Designing a minibinder against a HIT family hydrolase

A glutamine sits midway along a helix of our target, its amide able both to give and to accept hydrogen bonds. That helix and a neighboring strand form our site on a HIT family diadenosine tetraphosphate hydrolase from Actinomycetota. Every structure and binding outcome here is a prediction, with no measurement behind it.

The target: MFTTKEPHVDLAHYAAAMVLPPSTFSQIPQTEWIASNDVGFAIFDRFPVTEGHTLIISHRVIPTWWDATSSEQVGLMELVTQVKLILDGRFAPDGYNLGFNAGAAAGQTIDHLHIHLIPRRTGDVADPRGGVRYVIPERGNYLIEPTE

The starting binder, 63 residues long: MSWKERFFRFLEEAAKRGVHINLKILLDQLESYVEEDDDDDVDEEEVEEAKEYAKEYVEKQNQ

Predicted structure:
Amino acid sequence: MFTTKEPHVDLAHYAAAMVLPPSTFSQIPQTEWIASNDVGFAIFDRFPVTEGHTLIISHRVIPTWWDATSSEQVGLMELVTQVKLILDGRFAPDGYNLGFNAGAAAGQTIDHLHIHLIPRRTGDVADPRGGVRYVIPERGNYLIEPTE
Amino acid sequence: MSWKERFFRFLEEAAKRGVHINLKILLDQLESYVEEDDDDDVDEEEVEEAKEYAKEYVEKQNQ
């Protein structure tokens, strides 16, 4: 239990320099990691939307993609690419969606950067057109008239 | 392309990306390539050698 009465620390400056506390993802044992590199690790999502749904998670506890350095961003994409090859061999999917949720307005619930790699199969939804545009359901598929 | 070429190409790509792969995942990947190979004369001794190579490869990553 913490109190915040009369803080003597410049919170704006301190927050800018402070590494975030360990997250739920920080506690995942390495035995569960699918793969890793110097900037991140990959696990299967506990609540997969499709078979093989994978999270690529930064080693540093930072909230979003834009908190990562350029080197970290490159390394995380290298890890995504290798995990995609693992998923190809293991699940033979027909396609992928790749993305992250940054900020509560975009549905982020854990303040630790994690990228979703979601295998897709022909027929897993009736009409997959629009893809990631469905984050706003009424505007997902611009190729279909909205008068359904 | 043979299961052996696919497996060692997969390892080469991982090395180029600086990616370390969990041993169980790596062995599962090997089995997938073997199962997908159309050659009905897959040499089981070569498969076991590849598994041993994979174990040593992962051990060296931990050095």

The binder's first helix lies against that glutamine, target Gln82. A loop then pairs with the target's strand, and a second helix reaches target Ile86 and Arg90. Each variant is made from the current lead, the best design so far.

We begin with glutamate 13 to serine and histidine 20 to lysine. The glutamate grazes target Gln82 and Leu85, and the histidine pairs backbone to backbone with target Ser36. Our calculations indicate that these changes favor complex formation, and both enter the current lead. The serine hydrogen-bonds to Gln82, while the lysine preserves the pairing. That new bond may explain the gain, though neither change is tested alone.

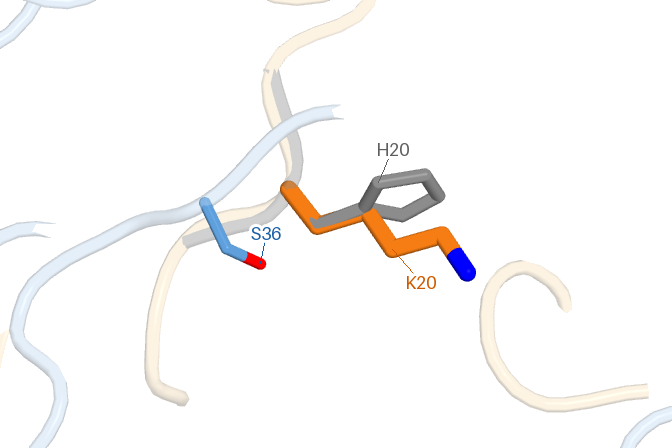
Histidine 20 to lysine, with the old side chain gray, the new one orange and target Ser36 blue. Only one of the repeated predictions is pictured each time, with dashes for its possible hydrogen bonds; the description keeps to bonds found in a majority of the models.

Next come isoleucine 25 to valine and glutamate 36 to arginine. The isoleucine rests on target Ile34 and Ile86, and the glutamate skims target Gly89. Engagement likely remains about steady, so the lead stands. Valine keeps both hydrophobic partners, and arginine hydrogen-bonds to the backbone of target Asp88 and Gly89, with no evident net benefit.

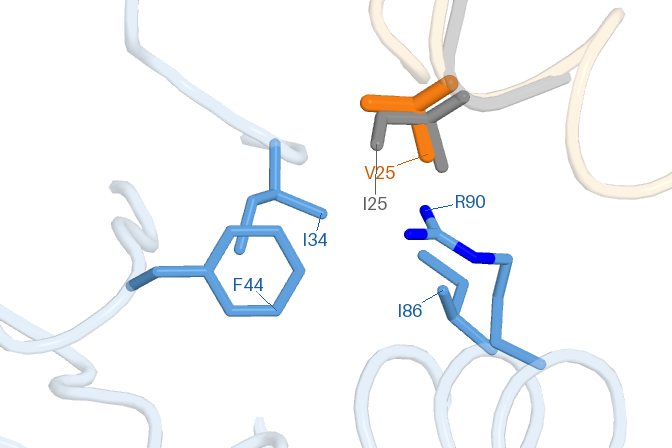
Isoleucine 25 to valine, among target Ile34, Phe44, Ile86 and Arg90.

Now take alanine 14 to histidine and aspartate 28 to tryptophan. The alanine nestles against target Gln82 and bonds to it through its backbone, while the aspartate forms a salt bridge with target Arg90. The predicted interaction loses a great deal of strength. No reliable bound arrangement emerges, so crowding by the two rings is only a guess.

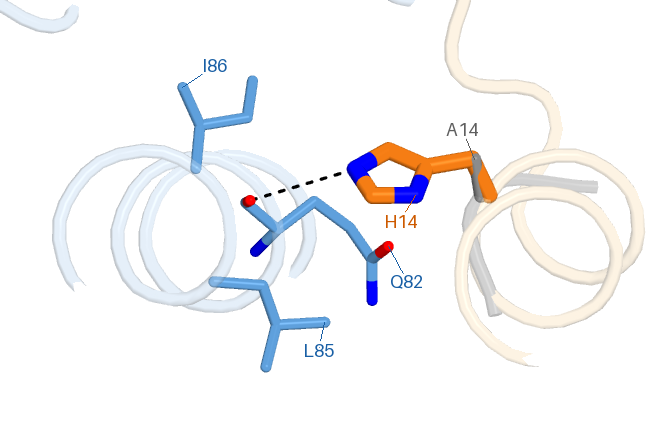
Alanine 14 to histidine, beside target Gln82, Leu85 and Ile86.

Another variant combines phenylalanine 10 to tyrosine with glutamine 63 to methionine. The phenylalanine covers target Leu85 and Ile86, and the glutamine has no lasting contact. Predicted affinity comes out far behind the current lead. Tyrosine keeps only Ile86, and contacts shift at binder Ile21 and Gln29. Since methionine also stays off the target, the likelier trouble is a hydroxyl on a hydrophobic patch.

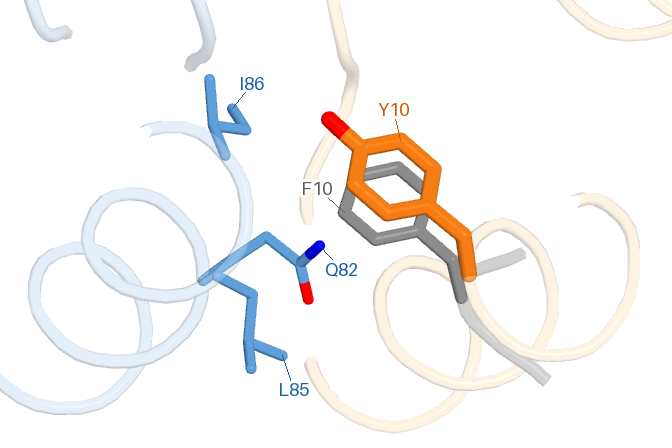
Phenylalanine 10 to tyrosine, with target Gln82, Leu85 and Ile86.

Consider serine 13 to tyrosine and alanine 14 to serine, replacing two residues that hydrogen-bond to target Gln82. Honestly, this looks like a step backward in the model. The new serine bonds to Gln82, but tyrosine hardly engages it, and binder Arg17 loses its salt bridge to target Glu78. Larger side chains here may unsettle the first helix.

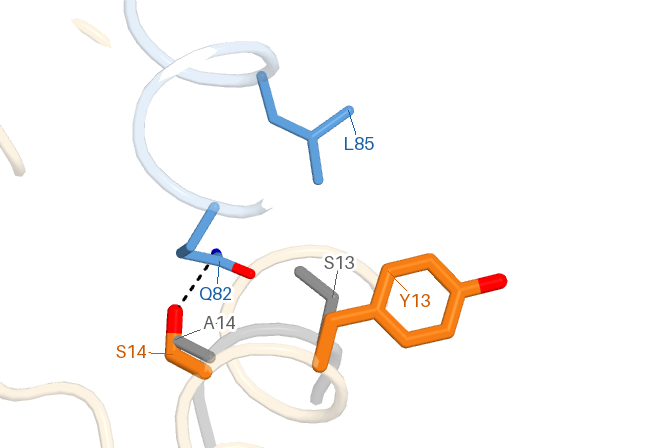
Serine 13 to tyrosine and alanine 14 to serine, near target Gln82 and Leu85.

In the loop, we have isoleucine 21 to valine and asparagine 22 to leucine. The isoleucine brushes target Ile34, Ala35, Gln82 and Ile86. The asparagine leans on Ile34 and bonds to the target backbone there and at Thr31 and Trp33. Built from the current lead, this variant is predicted to be the weaker binder. Leucine holds Ile34 but, lacking a side-chain amide, drops the other two bonds, and valine no longer reaches Gln82. Either loss could contribute.

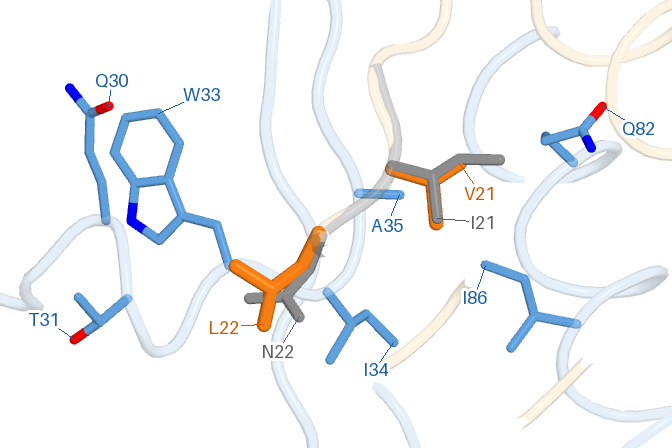
Asparagine 22 to leucine and isoleucine 21 to valine, near target Thr31, Trp33, Ile34 and Ile86.

We turn to phenylalanine 10 to tryptophan and arginine 17 to lysine. The phenylalanine lies on target Leu85 and Ile86. The arginine runs along target Glu78 and Thr81, forming a salt bridge with the first and also a hydrogen bond to target Gln82. Our calculations indicate that the pair strongly disfavors complex formation. Tryptophan keeps the ring's partners, but lysine makes only glancing contact, and binder Ala14 lets go of Gln82. Apparently, conserving charge and aromatic character does not conserve the fit.

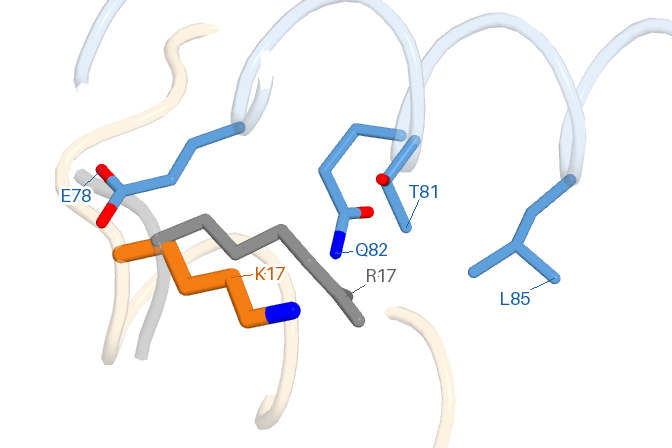
Arginine 17 to lysine, facing target Glu78, Thr81, Gln82 and Leu85.

Next are alanine 14 to glutamine and isoleucine 21 to valine. The alanine sits snugly on target Gln82, while the isoleucine lightly touches the target's strand and helix. Engagement likely fades sharply. Yet glutamine retains alanine's contacts, and valine settles on target Ile86. Binder Asn22 loses its bond to target Thr31, but the contacts hardly explain so large a drop.

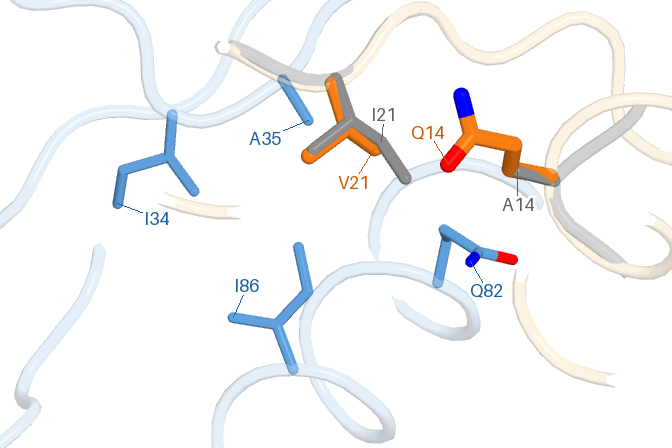
Isoleucine 21 to valine and alanine 14 to glutamine, with target Ile34, Ala35, Gln82 and Ile86.

Four changes now come together: serine 13 to threonine, lysine 20 to leucine, aspartate 28 to glutamate and glutamine 29 to lysine. The old residues make polar contacts with target Gln82, Ser36, Arg90 and the Leu85 backbone, respectively. The modelled interaction loses much of its strength against the current lead. All those contacts survive, leaving the loss unexplained.

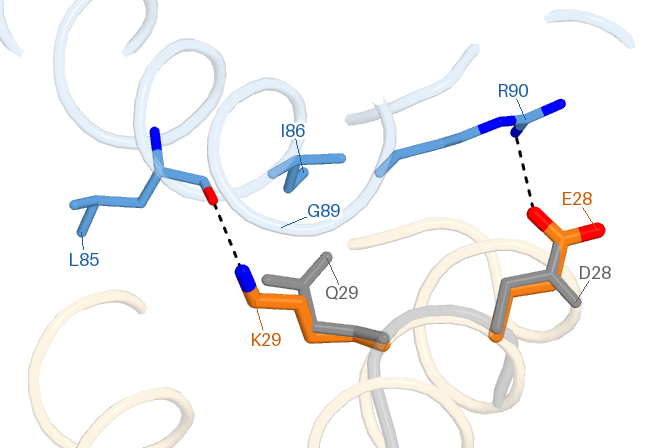
Glutamine 29 to lysine and aspartate 28 to glutamate, near target Leu85, Ile86, Gly89 and Arg90.

What about arginine 17 to methionine with isoleucine 25 to leucine? The arginine engages target Glu78, Thr81 and Gln82, and the isoleucine spans target Ile34 and Ile86. Computed affinity comes out far behind, and the binder cannot be placed with confidence. Methionine has no charge and leucine branches differently, but we cannot tell which matters.

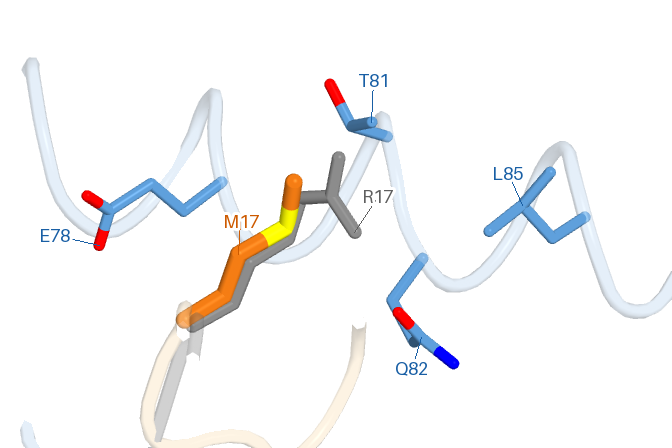
Arginine 17 to methionine, with target Glu78, Thr81, Gln82 and Leu85.

Here phenylalanine 10 to tryptophan accompanies serine 13 to aspartate. The old ring covers target Leu85 and Ile86, and the serine bonds to target Gln82. This looks like a big step backward in the predictions. Tryptophan still covers the patch, but neither aspartate nor binder Arg17 bonds to Gln82, and binder Gln29 releases the Leu85 backbone. Both tryptophan variants disturb contacts with Gln82, hinting that the ring is too bulky, although neither isolates it.

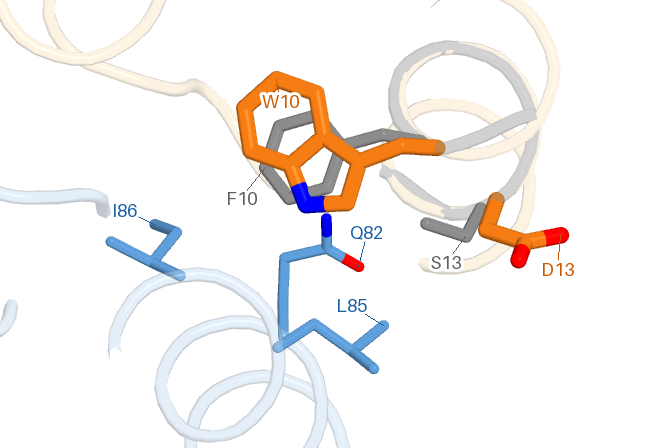
Phenylalanine 10 to tryptophan and serine 13 to aspartate, beside target Gln82, Leu85 and Ile86.

Now take asparagine 22 to proline, glutamine 29 to leucine, tyrosine 33 to leucine and glutamate 35 to lysine. The asparagine bonds to the target backbone at Thr31, Trp33 and Ile34, and the glutamine does so at Leu85. The other two, both in the second helix, have no steady partners. This variant is predicted to be the stronger binder, and all four changes enter the current lead.

Proline rests on target Ile34, binder Leu29 lies against target Gly89, binder Leu33 grazes that glycine, and the lysine stays free. Binder Asp28 gives up its salt bridge and, with binder Ser32, presses against target Arg90, while binder Phe10 adds packing against target Gln82. Glycine leaves a helix surface open to close approach, so improved packing plausibly outweighs the lost polar bonds. No single change can take the credit.

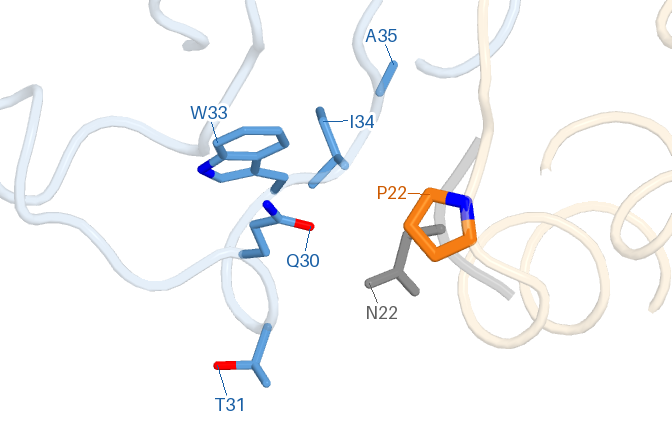
Asparagine 22 to proline, alongside target Gln30, Thr31, Trp33, Ile34 and Ala35.

From this lead come phenylalanine 10 to leucine, arginine 17 to isoleucine, lysine 20 to serine and glutamate 36 to lysine. On the target, the phenylalanine meets Gln82, Leu85 and Ile86; the arginine, Glu78, Thr81 and Gln82; the lysine, Ser36; and the glutamate, faintly, Gly89. Our calculations indicate that the set disfavors complex formation. Leucine stops packing against Gln82, and isoleucine keeps only nonpolar contact with Glu78. Serine preserves the backbone pairing and the new lysine bonds to target Arg90's backbone, seemingly too little to compensate.

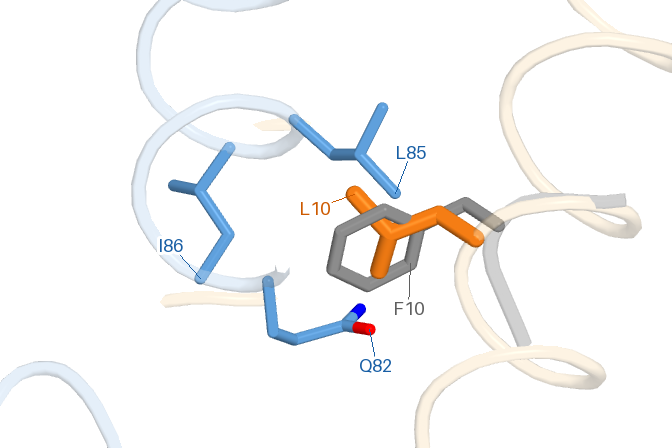
Phenylalanine 10 to leucine, near target Gln82, Leu85 and Ile86.

Another variant carries arginine 17 to isoleucine, glycine 18 to proline, aspartate 28 to tyrosine and serine 32 to threonine. The arginine pairs with target Glu78, the glycine skims target Ser36 and Asn37, and the other two contact target Arg90. Engagement likely fades drastically. There is no dependable model of the complex, though proline might deny the loop a shape that glycine allows.

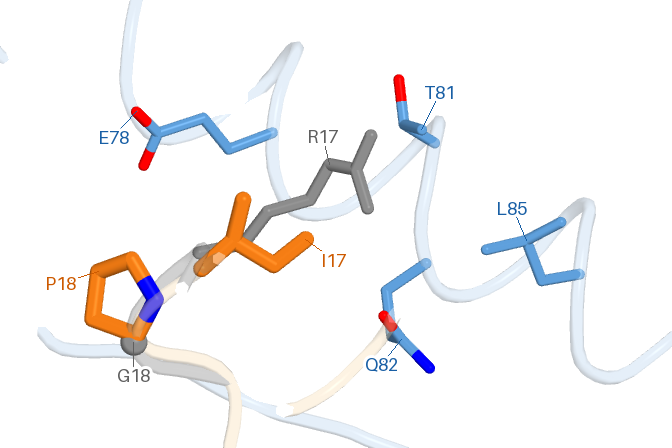
Arginine 17 to isoleucine and glycine 18 to proline, with target Glu78, Thr81, Gln82 and Leu85.

Consider serine 13 to glutamine and valine 19 to leucine. The serine bonds to target Gln82, and the valine, in the loop, tucks against target Leu79 and Gln82. The predicted interaction weakens greatly. Glutamine loses the hydrogen bond, leucine trades Leu79 for target Ala35, and binder Phe10 and Ala14 lose their backbone bonds with Gln82. The longer side chains may displace the first helix.

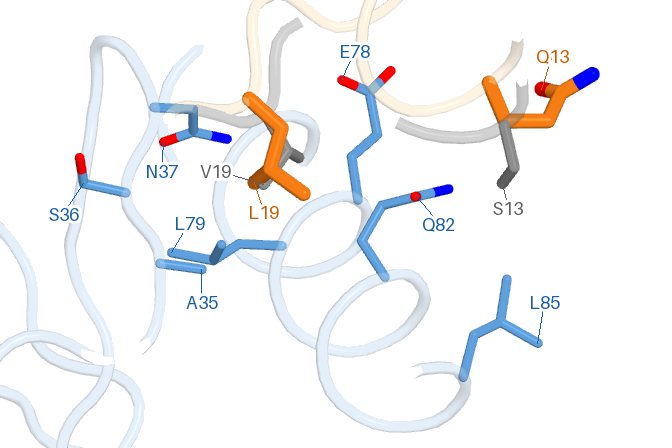
Valine 19 to leucine and serine 13 to glutamine, near target Ala35, Leu79 and Gln82.

Next come arginine 17 to glutamine and serine 32 to threonine. The arginine holds target Glu78, Thr81 and Gln82, and the serine touches target Arg90. Expected affinity comes out far behind the current lead. Threonine keeps its partner, but glutamine merely rests on Glu78, and binder Phe10 loses its bond with Gln82. The thinner polar network is a possible cause.

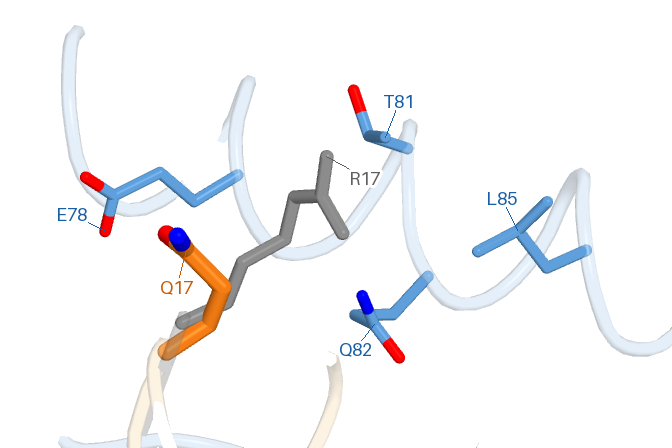
Arginine 17 to glutamine, facing target Glu78, Thr81, Gln82 and Leu85.

Now pair arginine 17 to serine with valine 19 to leucine. The arginine has those same partners, and the valine contacts target Leu79 and Gln82. Honestly, the prediction looks like a wash, and the lead stands. Serine scarcely reaches Gln82, leucine again shifts to target Ala35, and binder Phe10 and Ala14 lose their bonds with Gln82. The contacts do not explain this tolerance. It warns us that the arginine is not always essential, and that leucine 19 alone need not be harmful.

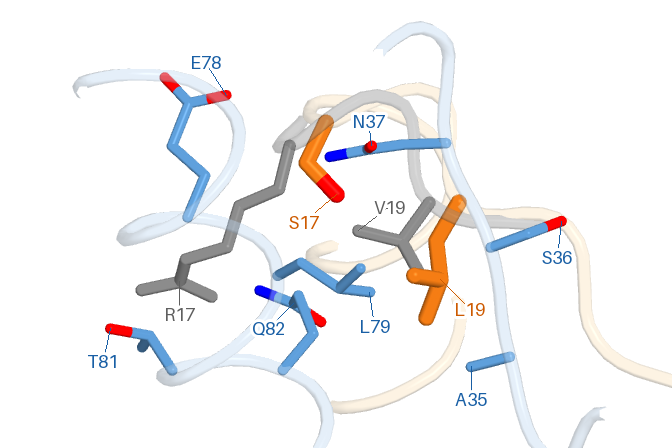
Valine 19 to leucine and arginine 17 to serine, near target Ala35, Glu78, Leu79 and Gln82.

We move to arginine 17 to valine and lysine 20 to histidine, replacing the salt-bridge partner of target Glu78 and the backbone partner of target Ser36. Built from the current lead, this is computed to be the weaker binder. Histidine keeps the pairing, and binder Asp28 regains its salt bridge with target Arg90. Valine touches only target Gln82, on which binder Phe10 and Ala14 loosen their hold, perhaps contributing to the loss.

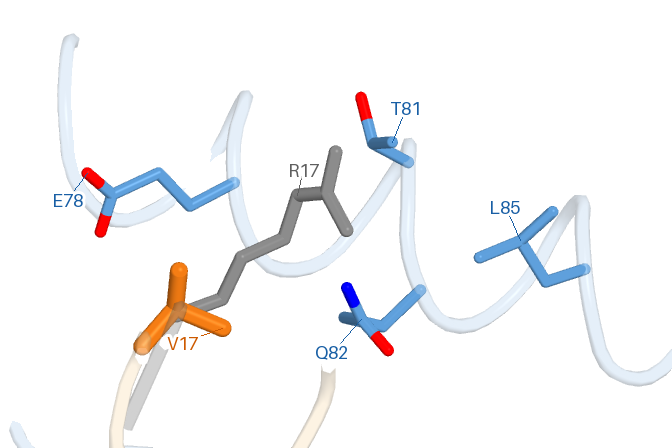
Arginine 17 to valine, beside target Glu78, Thr81, Gln82 and Leu85.

Now we have isoleucine 25 to valine and glutamate 36 to arginine again. The isoleucine still spans target Ile34 and Ile86, and the glutamate still skims target Gly89. Our calculations indicate that the pair now favors complex formation, and both changes are kept. Valine retains its partners, while arginine bonds to the backbone of target Gly89 and Arg90 and lies against target Ala92. The same pair was neutral earlier, so the intervening changes may position the arginine better.

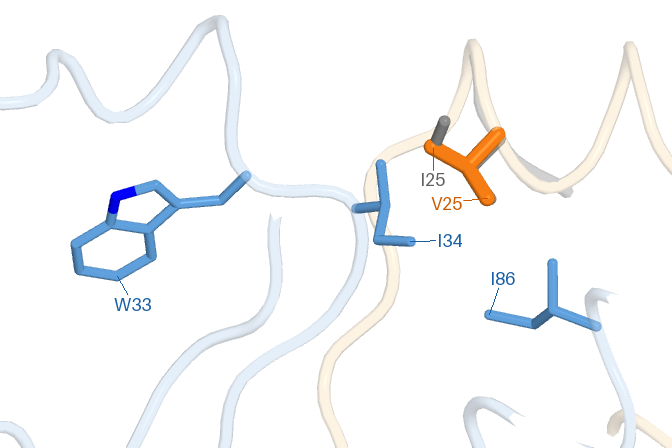
Isoleucine 25 to valine, with target Trp33, Ile34 and Ile86.

That variant is the best overall. Its interface is confidently modelled, and it is predicted to bind far better than the start.

Its sequence: MSWKERFFRFLESAAKRGVKIPLKVLLDLLESLVKRDDDDDVDEEEVEEAKEYAKEYVEKQNQ

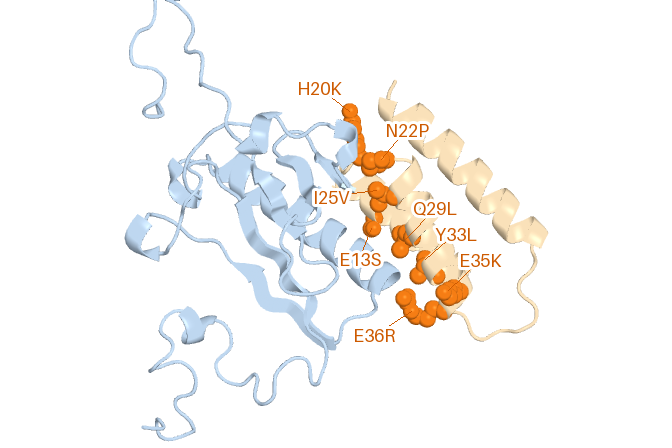
The final complex, with the target pale blue, the binder pale orange and side chains that differ from the start as orange spheres.

So what does this target want? Around its Gln82, the predictions favor a close-fitting first helix: binder Phe10 over target Leu85 and Ile86, a small hydrogen-bonding Ser13, a compact Ala14, and usually Arg17 reaching target Glu78. In the binder's loop, they favor Val19 against target Leu79, backbone pairing from Lys20 to target Ser36, and Pro22 on target Ile34. Along the second helix, they favor hydrophobic Val25 across target Ile34 and Ile86, Leu29 and Leu33 over target Gly89, small Asp28 and Ser32 beside target Arg90, and Arg36 bonding to the backbone near the end of the target's helix.

The predictions discourage larger rings at binder position 10, bigger side chains at 13 and 14, and most replacements at 17. Because every variant combines changes, these preferences belong to combinations, and a pair that looks neutral on one lead may be favored on another.